Reshaping a two-helix minibinder against a Shinella DUF3572 protein

The starting design was a 94-residue minibinder that laid two helices against a largely helical target, a DUF3572 domain-containing protein from Shinella.

Target sequence: MKRQKETPAREDADATALSILGWLAGEPELLSRFLALTGVAPGEVRNAVNDHGFLAGLVDFLMEHEPTLLAFSAATGIQPEAVVHAHAVLSGPHGGGDF

Starting design: EEDEDIKQLIIFAEILDALEELIEKLKKIIKAAERKKKEEEEEEEEEEEEEEEEEKKKKKYKKVLPNIERGRRVVREFVDNVLKEIEERKRKKA

A model of the two together, with the target as the first chain:
Amino acid sequence: MKRQKETPAREDADATALSILGWLAGEPELLSRFLALTGVAPGEVRNAVNDHGFLAGLVDFLMEHEPTLLAFSAATGIQPEAVVHAHAVLSGPHGGGDF
Amino acid sequence: EEDEDIKQLIIFAEILDALEELIEKLKKIIKAAERKKKEEEEEEEEEEEEEEEEEKKKKKYKKVLPNIERGRRVVREFVDNVLKEIEERKRKKA
């Protein structure tokens, strides 16, 4: 039985973060604020698929402002719990195992 | 104030180009997974378990792609509106 790493949780978190990017692209004021706060160059968006730090930053941006998080959830149908879970997976050490 | 509009136009034009490249990368990943699956179904070969990993990747990116494409359309509309405003200001000053 061959098992790769715990990729499903990270893949779900990556997909959630990319969905945030797609929504944020439709919110010019919020997108500008994100770029200003993080210092990310606009062109780095093209590498988002492989830039986990960028993806973590997207999730952090929503987690720090609840009204923005709720607006994202309403617009996309993605539950806030999925964003919270993505934050836990992308932002912190998650070597806590099974608890 | 007009300098600020031009700065925003430049920034969002770069974002539009970057989003288009990101969309193309996602489409290529999805297409590659679909082609590998189709070829392996036609052969009685081993390692069917690795196809399952590619199918999971395909599902993930197929779910995300519509959100990114929607964002691109909004950015395009934003850029078009800014360009329209700039052209109208030029007419007034001519």

On the binder's first helix, Phe12 and Ile15 rested on target Leu31, while Ala18, Leu19 and Leu22 covered the stretch from target Val45 to Val49, and Glu21 formed a salt bridge with target Arg46. The second helix ran along the target from Glu11 to Pro28, with binder Val64 against target Ala15 and Leu18. All structures and effects described here came from computation, with nothing measured in the lab.

The first step, p.Leu19Arg with p.Glu53Ala, was predicted to be harmful. Binder Leu19 had lain against target Val45, whereas Glu53 only grazed target Gln4. The variant could not be placed reliably, so its contacts are unknown. A charge beside a greasy valine is the likelier culprit, though the changes were not tested separately.

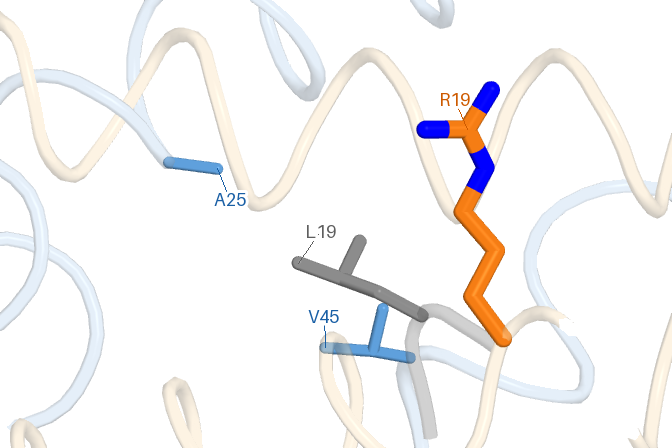
The p.Leu19Arg variant laid onto the earlier design near target Ala25 and Val45, with the old side chain gray, the new one orange and target residues blue. Each close-up shows one of several predicted models, with close polar atoms joined by dashes; only those that persist from model to model count as bonds in the text.

Next came p.Leu22Phe alone, and predicted binding was reduced. The leucine had fitted against target Ala48 and Val49, but with phenylalanine no dependable arrangement emerged. Both side chains are hydrophobic, so the rigid ring may simply have been the wrong size or shape.

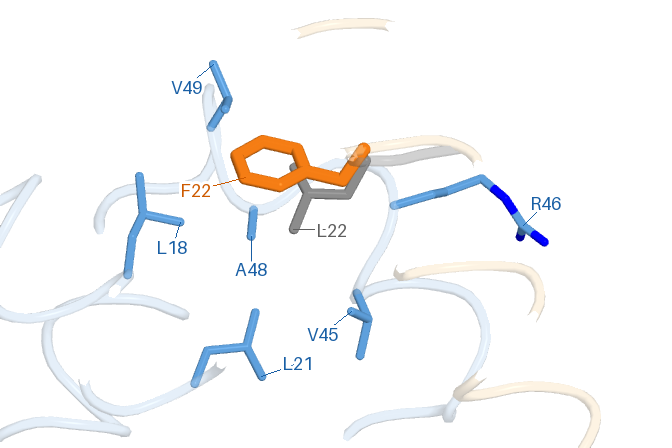
The p.Leu22Phe variant overlaid on the earlier design, among target Leu18, Leu21, Ala48 and Val49.

The change p.Asn67Ile brought a predicted gain. Asparagine had hydrogen-bonded to target Ser19; isoleucine gave up that bond and nestled against target Ser19, Gly22, Trp23 and Thr76. Glycine leaves a hollow on a helix surface, and a branched hydrophobic side chain probably filled it better. Elsewhere, binder Leu22 shifted from target Val49 to Leu18. This became the best design so far.

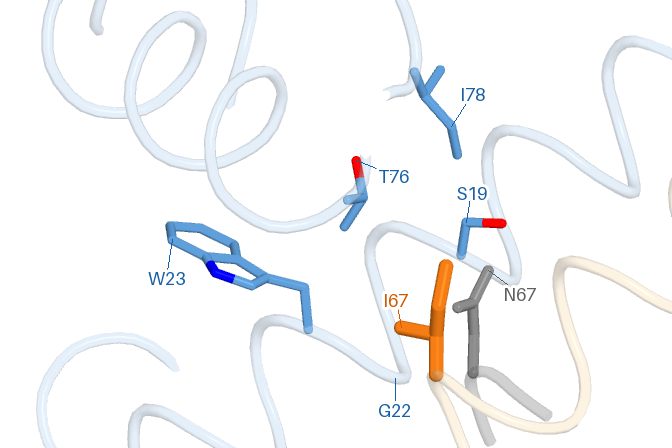
The p.Asn67Ile change beside target Ser19, Gly22, Trp23 and Thr76.

With p.Glu14His, p.Glu21Ala, p.Lys60Met and p.Val75Thr together, predicted binding was essentially unchanged. Binder His14 settled on target Pro42 and Gly43, and Thr75 hydrogen-bonded to the backbone of target Ala25. However, Ala21 could not keep the salt bridge to target Arg46, nor Met60 the one that lysine had by then formed with target Asp12. Gains and losses may have cancelled, and the set was not kept.

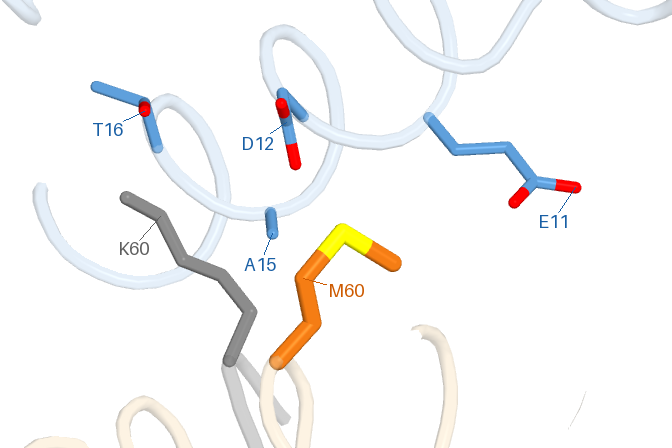
The p.Lys60Met change near target Glu11, Asp12 and Ala15.

Combining p.Gln8Lys, p.Val64Phe and p.Gly71Asp caused a large predicted loss. No trustworthy complex was obtained. Binder Gln8 had only brushed target Ser32, but Val64 had sat on target Ala15 and Leu18, and Gly71 had faced target Gly22, Ala25 and Gly26. Where helices approach through such small residues, either a ring or a carboxylate could force them apart.

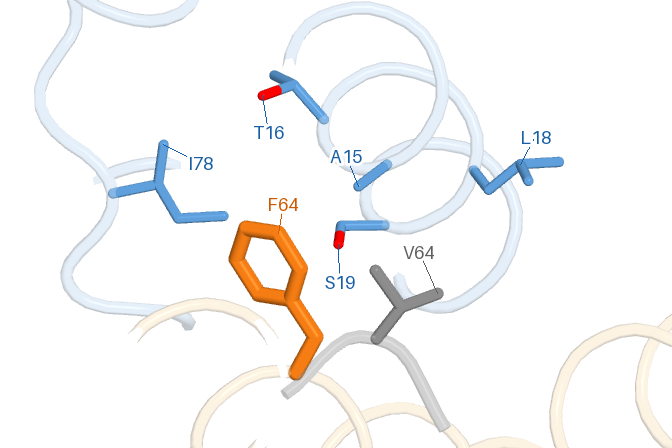
The p.Val64Phe change with target Ala15, Leu18 and Ser19.

The pair p.Val64Met and p.Ile67Tyr was predicted to be very harmful. It enlarged both the binder residue on target Ala15 and Leu18 and the one over target Gly22, and the binding arrangement became uncertain. Crowding is a reasonable guess, although it cannot be assigned to either position.

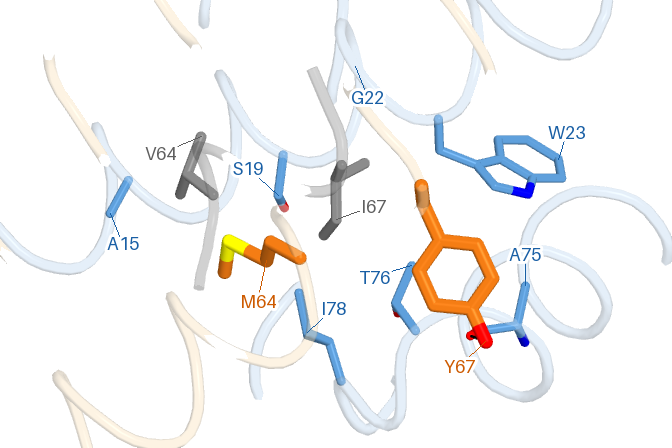
The p.Ile67Tyr and p.Val64Met changes facing target Ala15, Ser19, Gly22 and Trp23.

After p.Glu21Asp, p.Glu53Lys and p.Lys60Gln, predicted binding was sharply reduced. The shorter binder Asp21 hardly reached target Arg46, and Gln60 replaced the salt bridge to target Asp12 with a hydrogen bond. Binder position 53 stayed against target Pro8. Losing the same charge pairs had been tolerated in the step with Ala21 and Met60, so their loss alone does not explain this drop.

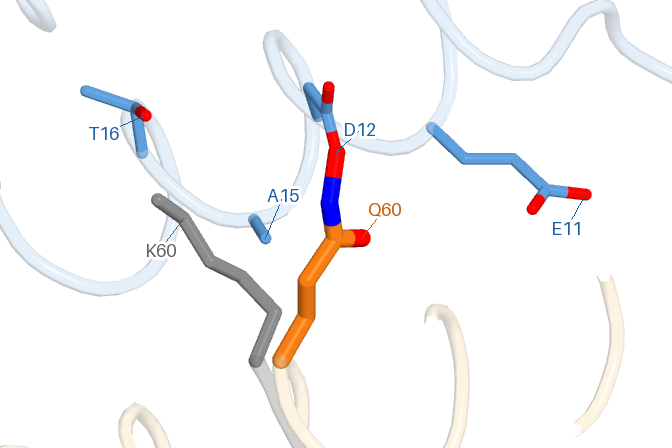
The p.Lys60Gln change next to target Glu11, Asp12 and Ala15.

On its own, p.Leu19Ile produced a predicted loss. The leucine now only skimmed target Ala25, and isoleucine made similarly faint contact with target Ala25 and Val45. Meanwhile, binder Leu22 and Ile68 both came away from target Leu18. Branching closer to the backbone may have disturbed how the neighbouring side chains sat.

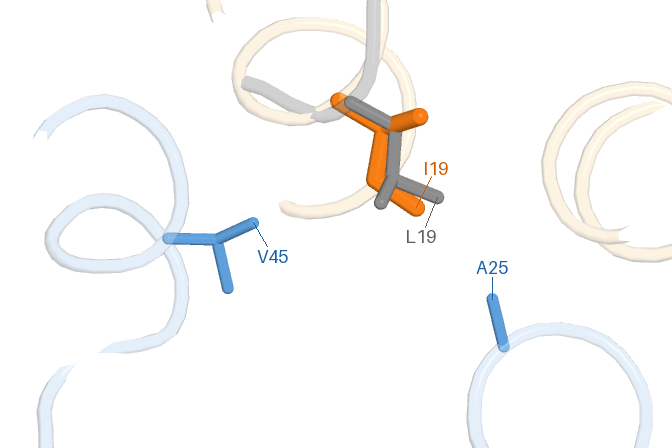
The p.Leu19Ile change near target Ala25 and Val45.

The step with p.Ile67Val and p.Arg70Gln was predicted to be harmful. Valine kept isoleucine's contact with target Gly22 but no longer reached target Ser19, Trp23 or Thr76. Binder position 70 had no lasting contact in either form, which suggests that the missing methyl group at position 67 mattered more.

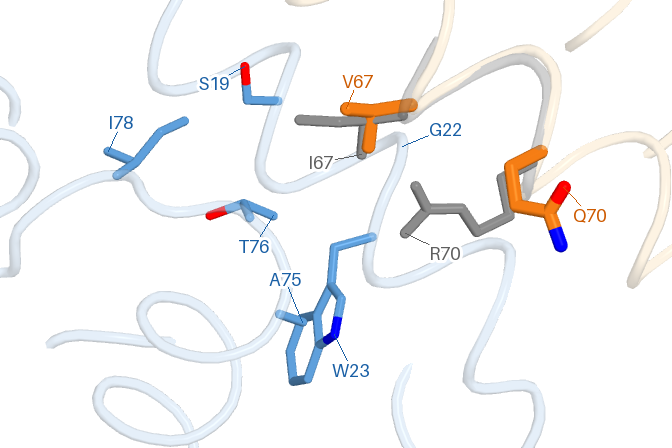
The p.Ile67Val and p.Arg70Gln changes with target Ser19, Gly22, Trp23 and Thr76.

Introducing p.Ile15Tyr, p.Glu21Tyr and p.Val64Tyr greatly reduced predicted binding. The original residues had met target Leu35, Arg46, and Ala15 with Leu18, respectively, and the variant found no well-defined position. Any of the rings could have been responsible, but every enlargement of binder Val64 had now accompanied a large predicted loss.

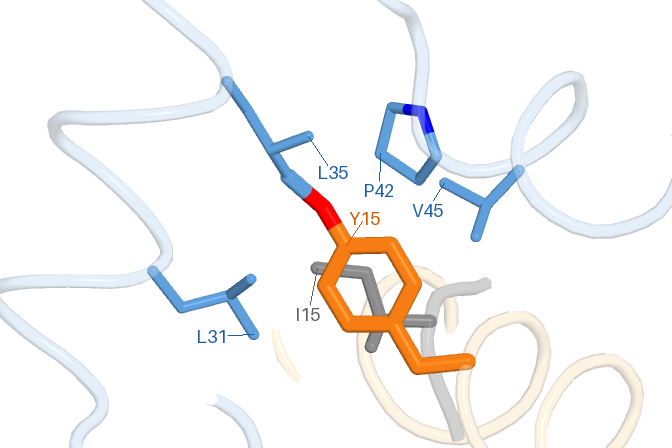
The p.Ile15Tyr change among target Leu31, Leu35, Pro42 and Val45.

A predicted loss followed p.Phe12His with p.Val75Thr. Phenylalanine had covered target Pro28 and Leu31, whereas the smaller, more polar histidine retained only Pro28. Binder Thr75 again bonded to the backbone of target Ala25. Since that threonine had appeared in a harmless set, weaker hydrophobic cover at position 12 seems the likelier cause.

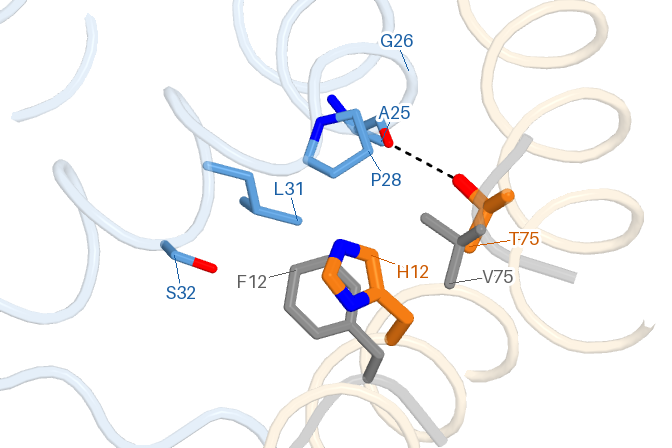
The p.Phe12His and p.Val75Thr changes beside target Ala25, Pro28 and Leu31.

Together, p.Ile11Phe and p.Lys60Met were predicted to be helpful. Binder Ile11 had touched target Pro42, and phenylalanine extended that contact to target Ser32 and Leu35. Met60 gave up the salt bridge to target Asp12 but lay along target Glu11, Asp12 and Ala15. Broader packing plausibly outweighed the lost charge pair, even though binder Phe12 and Ile15 shed some contact. Both changes entered the best design so far.

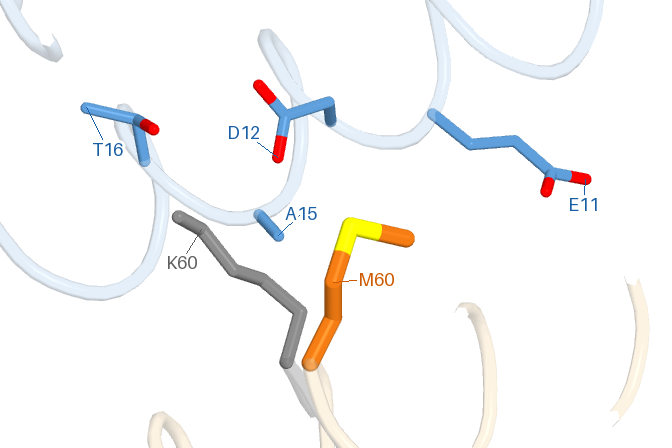
The p.Lys60Met change alongside target Glu11, Asp12, Ala15 and Thr16.

The set p.Glu14Gln, p.Asp17Asn, p.Leu19Ile and p.Leu22Phe led to a large predicted loss. It left no reliable complex to inspect. Binder Glu14 had bonded to the backbone of target Gly43, and Asp17 had paired with target Arg46, a salt bridge that neutral asparagine cannot make. The changes at positions 19 and 22 had each already been unfavorable alone.

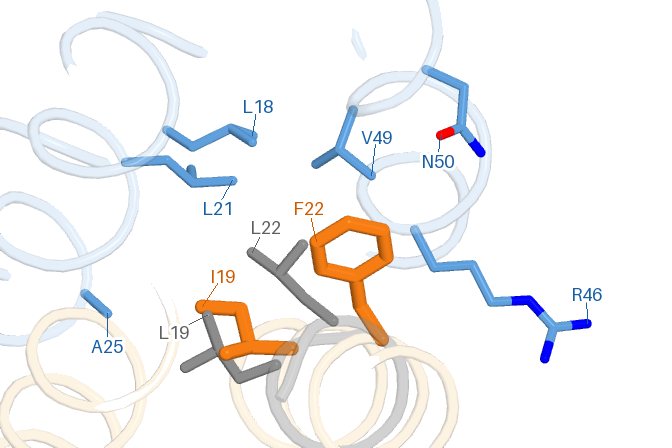
The p.Leu22Phe and p.Leu19Ile changes near target Leu18, Ala25 and Val49.

The changes p.Ala18Tyr and p.Val75Met were predicted to be harmless, with no clear benefit. Tyrosine kept alanine's contacts with target Val45 and Arg46 and added Val49, but binder Leu22 lost that same valine, so the ring seemingly just took over a neighbour's role. Methionine rested on target Ala25 as valine had. Neither change was kept.

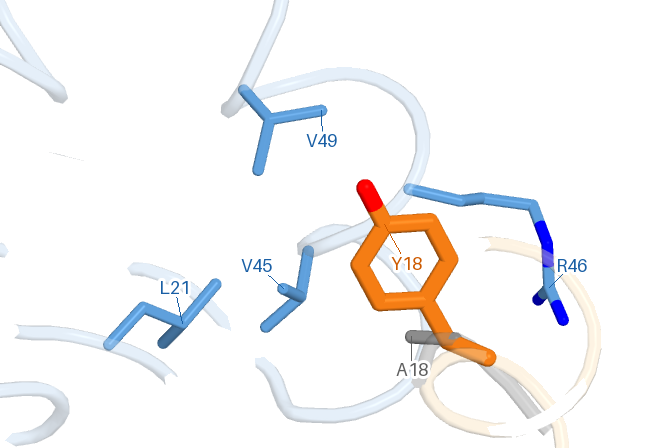
The p.Ala18Tyr change with target Val45, Arg46 and Val49.

Predicted binding was reduced by p.Asp17Glu with p.Met60His. The longer acid preserved the salt bridge to target Arg46. Histidine hydrogen-bonded to target Asp12 but lost methionine's contacts with target Glu11 and Ala15, hinting that a flexible chain lying along this helix was worth more than a polar bond.

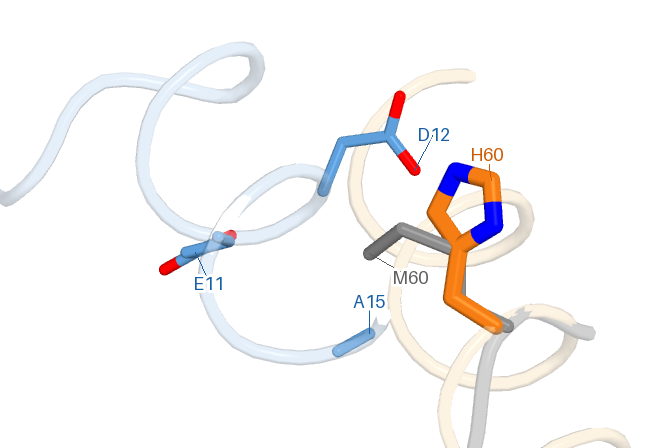
The p.Met60His change beside target Glu11, Asp12 and Ala15.

A step combining p.Phe12Leu, p.Glu14Thr, p.Asp17Trp and p.Tyr61Thr was predicted to be strongly harmful. It shrank the binder side chains on target Pro28, Pro42 and Ala15, and removed an acidic partner of target Arg46. The variant's placement was too uncertain to tell which mattered.

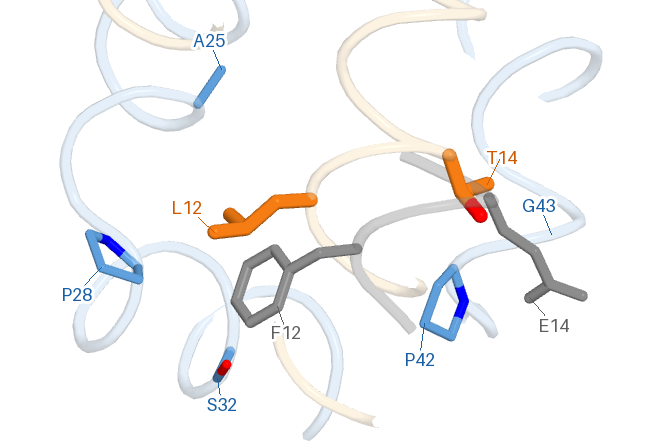
The p.Glu14Thr and p.Phe12Leu changes near target Pro28, Pro42 and Gly43.

With p.Glu14Phe, p.Lys25Gln, p.Ile29Arg and p.Ile68Val, predicted binding was improved. Binder Phe14 lost glutamate's backbone hydrogen bond but still covered target Pro42 and Gly43, a flat patch that should suit a ring. Gln25 lost lysine's hydrogen bond to target Asn50, Arg29 came just within reach of that residue, and Val68 loosened its contact with target Gly22. Elsewhere, binder Phe11 gained target Leu31, and Phe78 gained target Gly26 and Pro28. The benefit may have come from this resettling, and all four changes were carried forward.

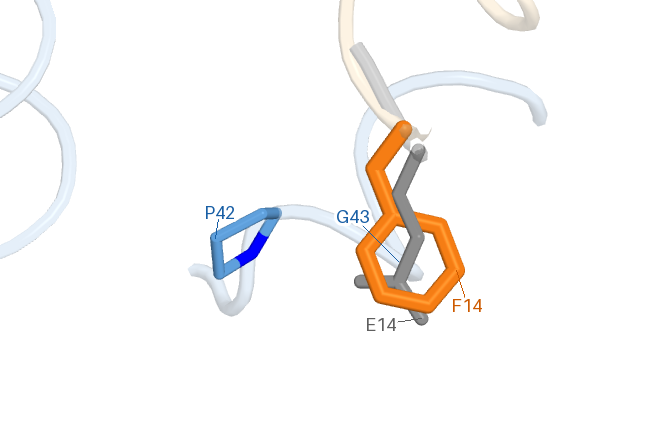
The p.Glu14Phe change at target Pro42 and Gly43.

Adding p.Tyr61Trp, p.Pro66Arg and p.Val75Thr gave a predicted gain. Binder Tyr61 had by now no persistent contact, whereas tryptophan spread over target Glu11, Asp14, Ala15 and Leu18 and hydrogen-bonded to Glu11. Arg66 stayed clear of the target, as proline had, though removing a proline may steady a helix. Thr75 bonded to the backbone of target Ala25, and binder Arg29 paired with target Glu6. The tryptophan is an appealing explanation, but it was never isolated. All three changes were kept.

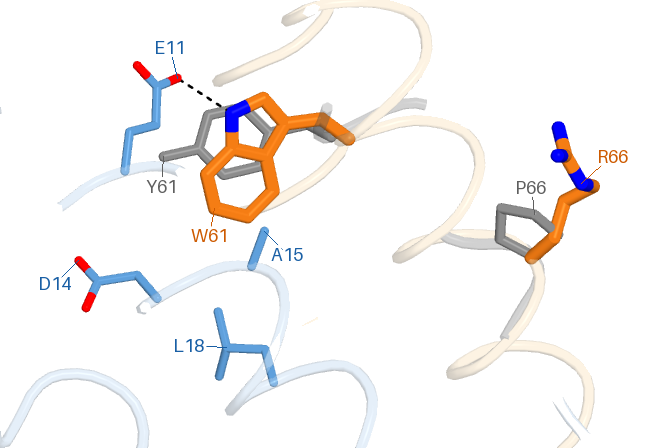
The p.Tyr61Trp and p.Pro66Arg changes with target Glu11, Asp14, Ala15 and Leu18.

That step produced the best design overall, with a confidently modelled interface and predicted binding far better than at the start. It carried p.Ile11Phe, p.Glu14Phe, p.Lys25Gln, p.Ile29Arg, p.Lys60Met, p.Tyr61Trp, p.Pro66Arg, p.Asn67Ile, p.Ile68Val and p.Val75Thr.

Final design: EEDEDIKQLIFFAFILDALEELIEQLKKRIKAAERKKKEEEEEEEEEEEEEEEEEKKKKMWKKVLRIVERGRRVTREFVDNVLKEIEERKRKKA

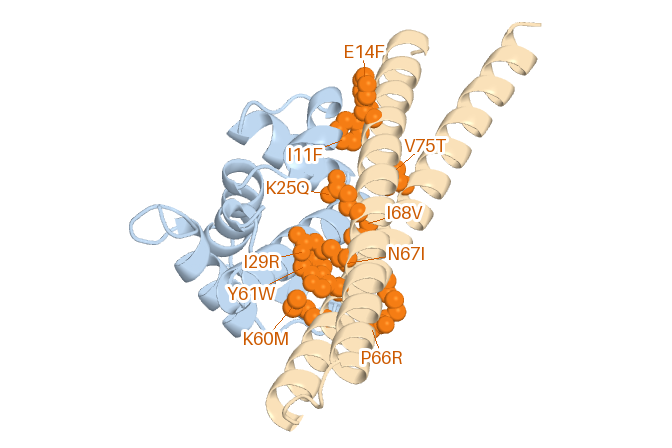
The whole final complex, with the target pale blue, the binder pale orange and side chains that differ from the start as orange spheres.

For this target, the predictions favor hydrophobic side chains sized to their sites. The clearest case is isoleucine at binder position 67, over target Ser19, Gly22 and Thr76; asparagine did less well, as did variants containing valine or tyrosine. Leucine is preferred at binder positions 19 and 22. With less certainty, because they were tested in groups, the predictions favor phenylalanines at binder positions 11, 12 and 14 to cover target Pro28, Leu31 and Pro42, and methionine at 60 with tryptophan at 61 along the target helix from Glu11 to Leu18.

Around that core, the best model pairs binder Asp17 and Glu21 with target Arg46, binder Lys57 with target Asp12, and binder Arg29 with target Glu6, while Thr75 offers an apparently optional backbone hydrogen bond. The predictions argue against added bulk at binder positions 22 and 64, and probably 71, and against trading broad packing at 60 or 67 for a lone hydrogen bond.